# A helical minibinder against a Kribbella recombinase family protein

The starting design is an 84-residue minibinder that lays its first and fourth helices across a recombinase family protein from Kribbella qitaiheensis. All structures and outcomes here are computed, and none has been measured.

Target: MTILAENSVSTGQKPAPYVAAYIRRHVLMTPREMAQAQQGIIAFARARGLEIAEIFVEELETVPDAFARMAEKLHGTGERVVILPGVHHLAGLGTPPLVALQAFTADGVQVLIAGHVE

Starting binder: SQEIKEEVAEEIMEYFLPRLIERNPRFRPLVLRVLASNKGSSAKKLVEEFIKEFKEAAKSSDEEDRRILEALIRIFEELLEMLQ

Backbone model:
């Protein structure tokens, strides 16, 4: 190891973002569609140079425990990102989907939609 | 803005309605009737009509169909709240 470790001016590299993904299985989704959504999110993140730390999966008709756990992990400082397969995965959480999106952005979390470039 | 709310509601309906028809053909007449009867209507009106029809259909549905309709009712009620 060289003595160059003290590059005092320059080590302004910021930490890699915390990247979460959220998938909610709806009453009309098959296991195959769930697997496809998960693979699509992984491919989307890879194309953008993002490393997903955790994929939170909500099973059908359950209390949204996975969403709550994700929200706890998104609490904090630094760059935080959530990837969704589409806005419809926020449906059925007990609040309107746009309200959920706005709450994330108000907290400084960047929301990315993998299913469409919108 | 209301325009964004309408776009989100339409996107969510466009996800669920075709899948309802594809997976459960018994709901095709209901979905097509609501769409035809409300052509040109606002997203809010369309959501209201689907909620009404899903609730009516649930009254005469078996357990599996009722479960599906009730899940969609919850989703569509969230959309209606968003649109108000």
């Amino acid at each position: 190891m060289t003595i160059l470790a003290e590059n005092s001016v320059s080590t302004g590299q910021k930490p890699a973002p915390y990247v979460a993904a959220y998938i909610r299985r709806h009453v009309l989704m098959t296991p195959r569609e769930m697997a496809q959504a998960q693979q699509g999110i992984i491919a989307f993140a890879r194309a953008r140079g993002l490393e997903i730390a955790e994929i939170f999966v909500e099973e059908l008709e359950t209390v949204p425990d996975a969403f709550a756990r994700m929200a706890e992990k998104l609490h904090g400082t630094g760059e935080r990102v959530v990837i969704l397969p589409g806005v419809h995965h926020l449906a059925g959480l007990g609040t309107p989907p746009l309200v959920a999106l706005q709450a994330f952005t108000a907290d400084g979390v960047q929301v990315l939609i993998a299913g469409h470039v919108e | 803005s209301q325009e964004i709310k309408e776009e989100v509601a339409e996107e969510i309906m466009e996800y669920f309605l075709p899948r309802l028809i594809e997976r459960n053909p018994r709901f095709r007449p209901l979905v097509l009737r609501v769409l035809a009867s409300n052509k040109g209507s606002s997203a809010k009106k369309l959501v209201e009509e689907f909620i009404k029809e899903f609730k009516e259909a649930a009254k005469s549905s078996d357990e599996e169909d009722r479960r599906i309709l009730e899940a969609l009712i919850r989703i569509f009620e969230e959309l209606l709240e968003m649109l108000q």

Helix 1 runs from target Leu98, past Val87 and His88, to Leu28 and Glu33. Helix 4 reaches from target Val27 along the Ala91 to Pro96 loop, where binder Glu78 hydrogen-bonds to the backbone. Each step mutates the best binder so far, called the reference.

## The middle of the interface and the target's glycine loop

Against the target, Phe16→His/Ile75→Phe is predicted to perform far worse than the reference. Phe16 originally rests against target His26, and Ile75 against target Ala91, but the variant cannot be reliably placed. Either added polarity at 16 or added bulk at 75 could be responsible.

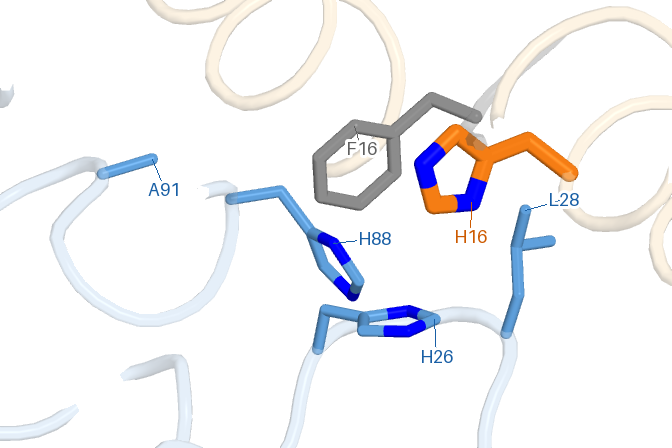
Phe16→His, with the old side chain gray, the new one orange, and target His26, Leu28, His88 and Ala91 blue. The close-ups each come from a single predicted structure, whose polar contacts are dashed; a bond that most other predictions lack is treated as absent in the text.

Versus the reference, Leu79→Pro is modelled as a far weaker binder. Leucine covers target Pro97, and with proline no dependable binding mode emerges. Lacking a backbone NH, proline probably disturbs helix 4 as well.

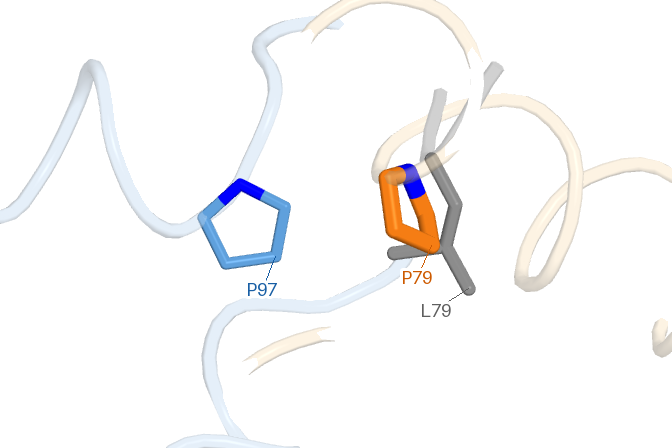
Leu79→Pro beside target Pro97.

With Glu78→Pro introduced, predicted affinity falls. Glutamate hydrogen-bonds to the backbone of target Gly92, Leu93 and Gly94, whereas proline only grazes Thr95 and Pro96. A carboxylate suits a loop's exposed amides, and proline offers no substitute.

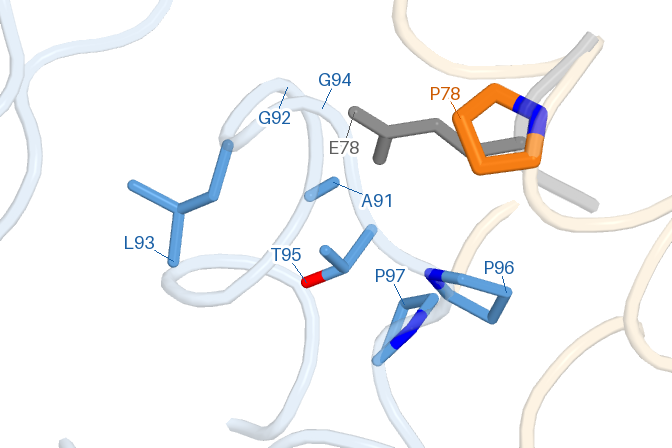
Glu78→Pro along target residues Ala91 to Pro97.

For Phe16→Gln/Leu79→Arg, binding is expected to decrease sharply. Hydrophobic partners of target His26 and Pro97 become polar and charged, respectively, and the variant finds no convincing position. Burying such groups is probably costly, though their effects cannot be separated.

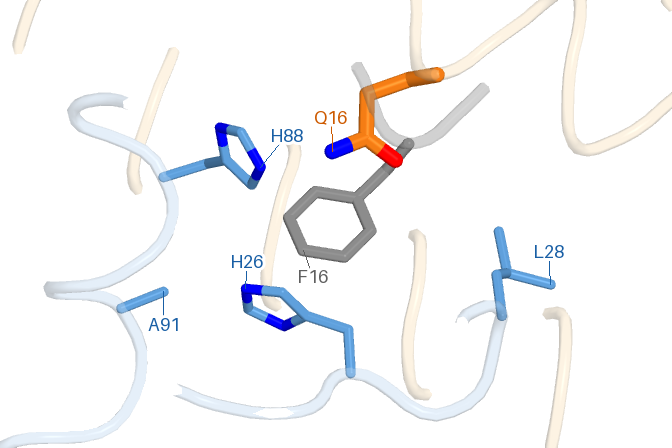
Phe16→Gln among target His26, Leu28, His88 and Ala91.

Phe16→Trp/Glu78→Asp is predicted to perform far worse than the reference. Both mutations conserve chemical character, yet the placement becomes uncertain. Tryptophan may crowd target His26, or aspartate may fall short of the loop backbone.

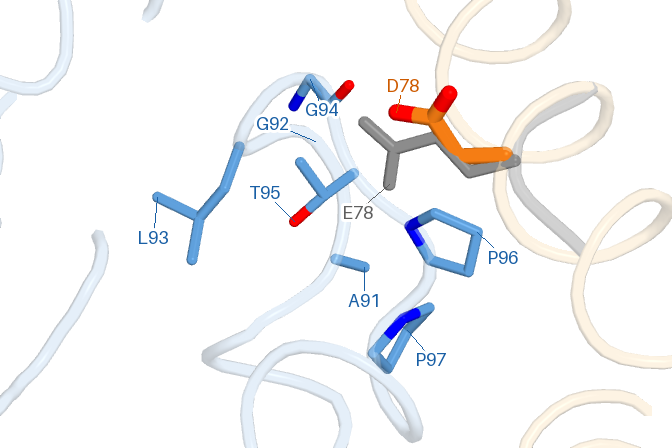
Glu78→Asp by target Ala91 to Pro97, with the variant laid onto the earlier design's pose.

Glu78→Phe is modelled as a weaker binder than the reference. The ring lies against target Gly94 and Thr95 but makes none of glutamate's hydrogen bonds, suggesting that covering this loop is not enough.

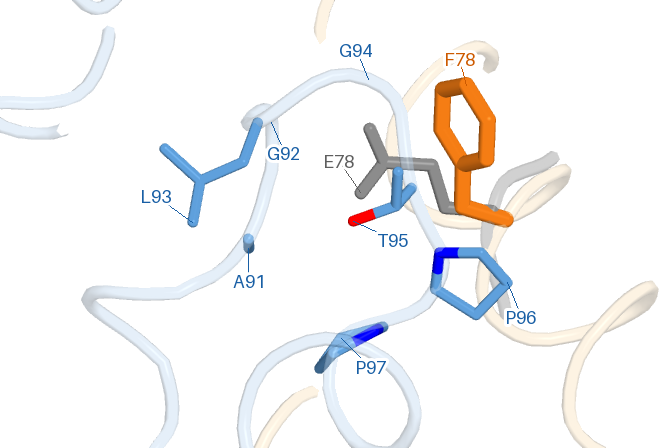
Glu78→Phe along target Ala91 to Pro97.

## Helix 1, from target Val87 to Leu28

With Glu11→Asp, computed affinity falls. Glutamate leans on target Val87, while aspartate hydrogen-bonds to the backbone of Val87 and His88 and to the His88 side chain. Binder Glu7 and Tyr15 also gain contacts, but Ile4 and Lys5 lose target Leu98, and Ile12 loses target His88. The new bonds apparently do not repay the lost packing.

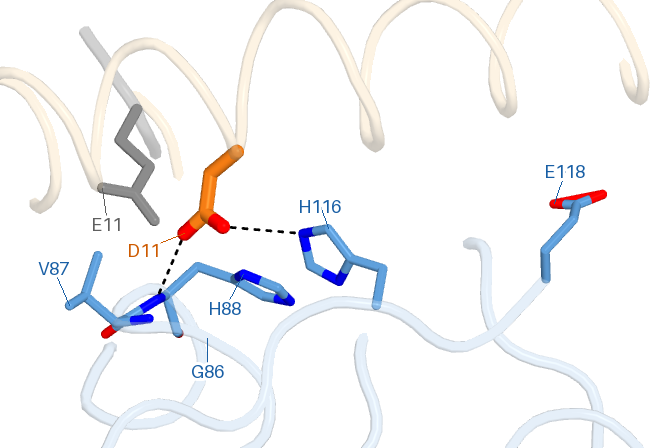
Glu11→Asp near target Gly86, Val87, His88, His116 and Glu118.

For Leu20→Pro, binding is expected to stay level. Leucine only brushes target Leu28, and proline makes no lasting contact. Binder Arg23 and Ala71 lose touch with target Leu28 and Val27, respectively, without evident cost. The starting design remains the reference.

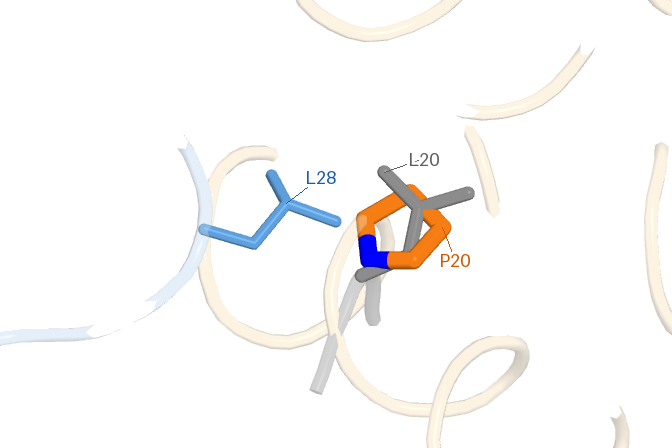
Leu20→Pro near target Leu28.

Arg23→His is predicted to perform better than the reference and is carried forward. Both side chains sit against target Leu28, so the contacts do not explain the gain.

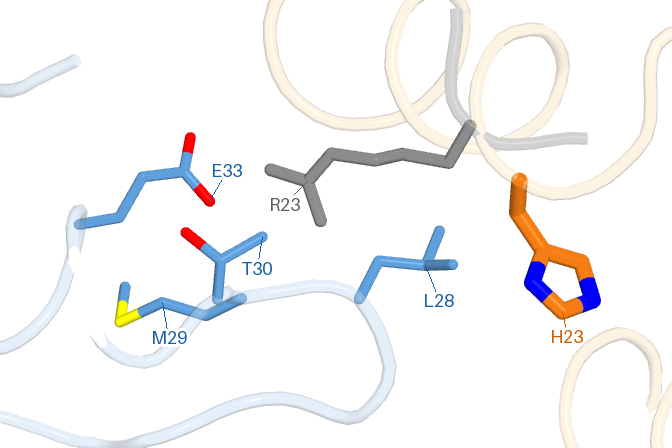
Arg23→His beside target Leu28, Met29, Thr30 and Glu33.

## The two ends, around target Leu28 and Leu98

Arg19→Lys/Met82→Gln is modelled as the stronger binder and becomes the reference. In the His23 design, Arg19 touches target Leu28 and forms salt bridges with Glu33 and Glu118; lysine retains all but the Glu118 bridge. Gln82 keeps methionine's contacts with target Pro96 and Leu98 and adds a hydrogen bond to the Leu98 backbone. That bond is a plausible benefit, but neither mutation is tested alone.

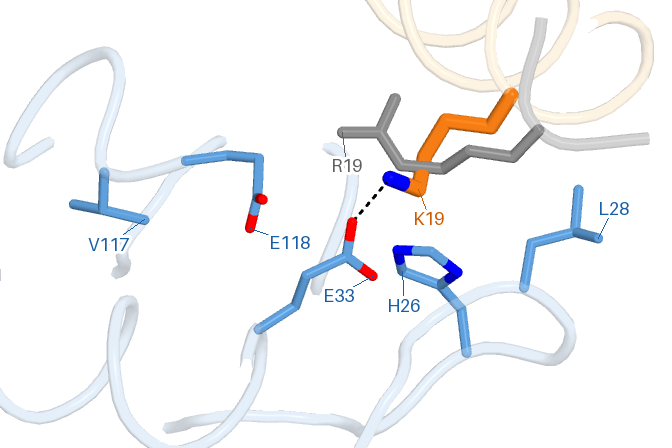
Arg19→Lys among target His26, Leu28, Glu33, Val117 and Glu118.

With Ile4→Leu, predicted affinity holds steady. Either isomer gives target Leu98 a similar hydrophobic partner, and the reference keeps isoleucine.

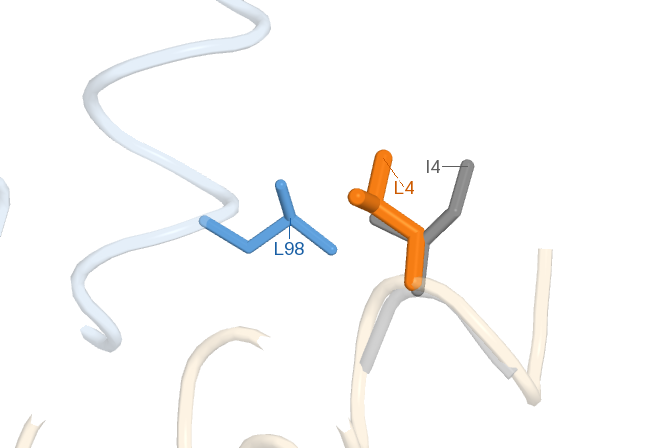
Ile4→Leu beside target Leu98.

When Glu78→Pro is made in this newer reference, binding is expected to decrease sharply. Proline touches target Pro96 but gives up the hydrogen bonds to Gly92, Leu93 and Gly94. Binder Val8 gains contact with target Val87, while Gln82 loses its bond to target Leu98, suggesting that the disturbance spreads along helix 4.

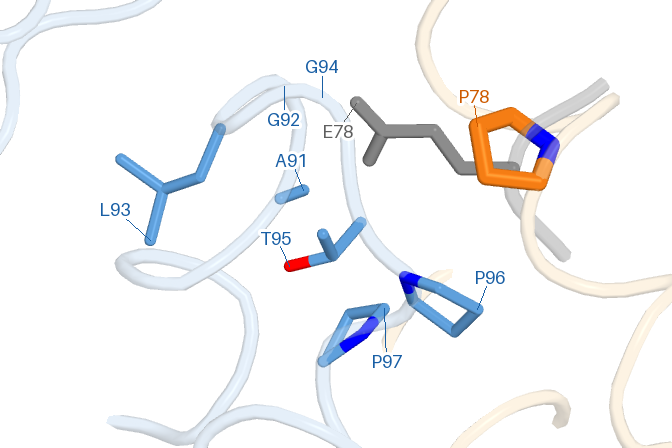
Glu78→Pro against target Ala91 to Pro97.

Ala71→Ser is predicted to perform better and joins the reference. Serine meets target Val27 as alanine does, and neighbouring binder Leu72 now reaches target Leu28. No hydrogen bond from the hydroxyl to the target appears, so the benefit may come from a subtle adjustment in packing.

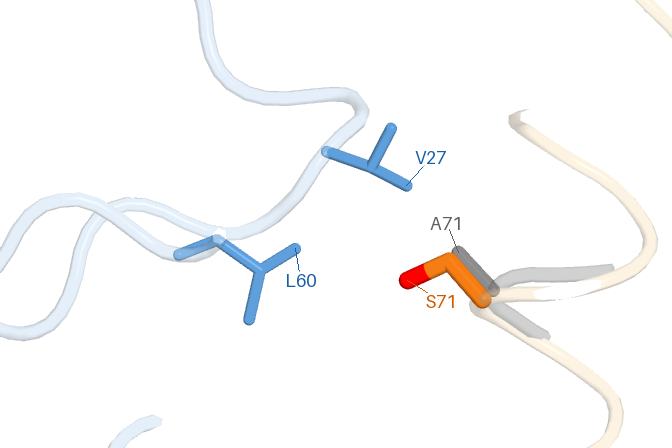
Ala71→Ser near target Val27 and Leu60.

## The surfaces facing target His88, Leu98 and Val27

Versus the reference, Tyr15→Phe is modelled as an equally good binder. The ring stays against target His88 and also touches Met29. The hydroxyl seems dispensable, though tyrosine is retained.

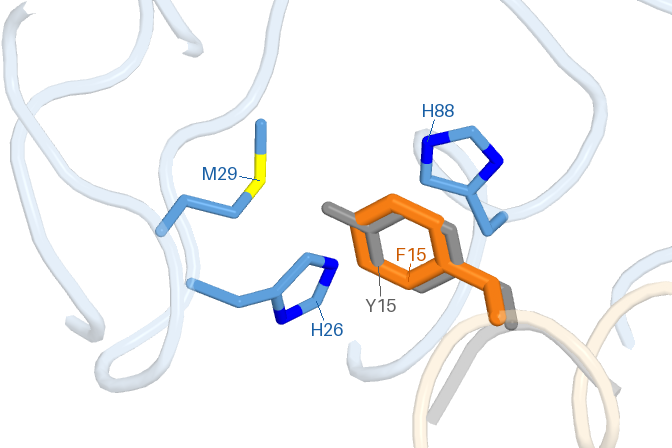
Tyr15→Phe among target His26, Met29 and His88.

With Val8→Ile/Gln82→Met, computed affinity falls. Val8 only skims target Pro97 and Leu98; isoleucine settles against Leu98, while binder Ile4 loses that contact. Methionine preserves the packing at 82 but cannot make glutamine's bond to the target backbone. This fits a useful role for Gln82, although the change at 8 could also account for the loss.

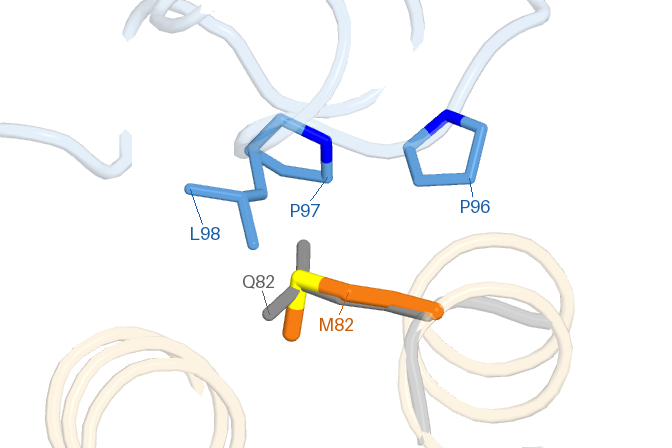
Gln82→Met beside target Pro96, Pro97 and Leu98.

For Ile12→Glu, binding is expected to drop far below the reference. Isoleucine spans target Val87, His88 and Pro97. Glutamate gains a hydrogen bond to the His88 backbone but loses Pro97, as does binder Leu79, and binder Glu11 leaves target Val87. A charge is probably poorly accommodated in this largely nonpolar patch.

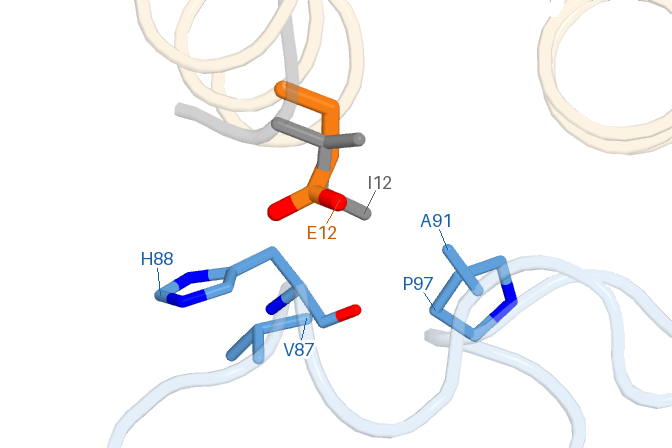
Ile12→Glu among target Val87, His88, Ala91 and Pro97.

Ile68→Phe is predicted to perform far worse than the reference. Isoleucine contacts target Val27 and Leu28, whereas phenylalanine keeps only Leu28 and the binder shifts. Helix 1 picks up contacts with target Gly86, Val87 and Leu101, but Lys5 parts from target Leu98, and Ile12 from target Val87 and His88. The ring is probably too bulky for the original seating.

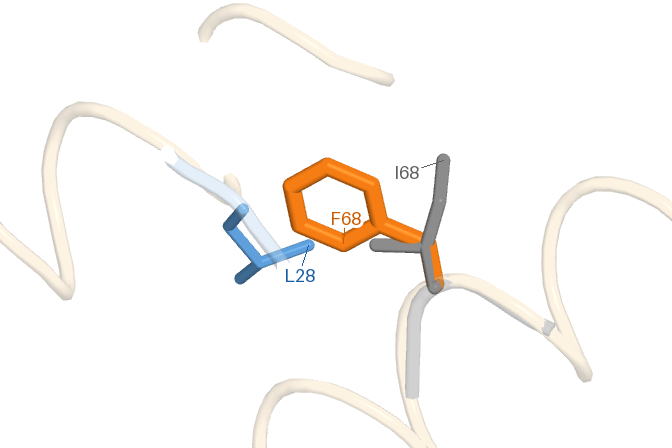
Ile68→Phe beside target Leu28, with the old binder laid onto the new pose.

## The whole interface

The best design carries Arg19→Lys/Arg23→His/Ala71→Ser/Met82→Gln and is predicted to bind far better than the start. Its interface is modelled with confidence and includes a salt bridge from binder Arg67 to target Glu61.

Final binder: SQEIKEEVAEEIMEYFLPKLIEHNPRFRPLVLRVLASNKGSSAKKLVEEFIKEFKEAAKSSDEEDRRILESLIRIFEELLEQLQ

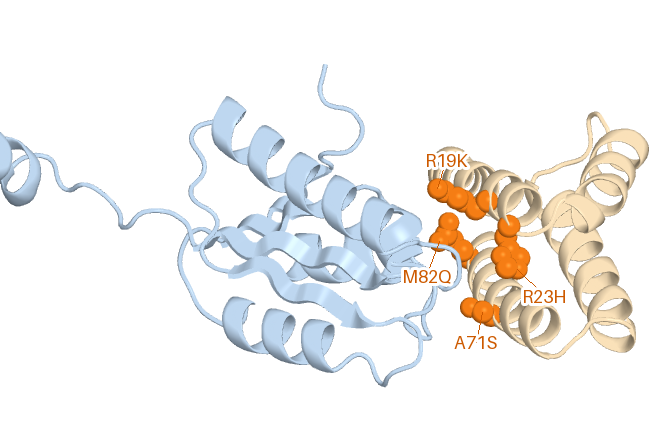
The final complex, with the target pale blue, the binder pale orange, and side chains that differ from the start as orange spheres.

The predictions favor a hydrophobic centre on the binder: Ile12 against target Val87, His88 and Pro97, Leu79 against Pro97, and Phe16 and Ile75 around target His26 and Ala91, though these last two are only mutated in combinations. Beside it, they favor glutamate at 78 to hydrogen-bond with the backbone of the target's glycine loop.

At the end formed by target Val27 and Leu28, the preferred binder has isoleucine at 68, serine at 71 and histidine at 23. Lysine at 19, pairing with target Glu33, and glutamine at 82, bonding to the target's Leu98 backbone, are favored together. Binder positions 4 and 15 tolerate close hydrophobic and aromatic relatives, respectively.

The predictions argue against proline at 78 or 79, aromatic bulk at 68 or 78, a negative charge at 12 and a shorter acid at 11. New hydrogen bonds appear worthwhile only where the surrounding packing survives.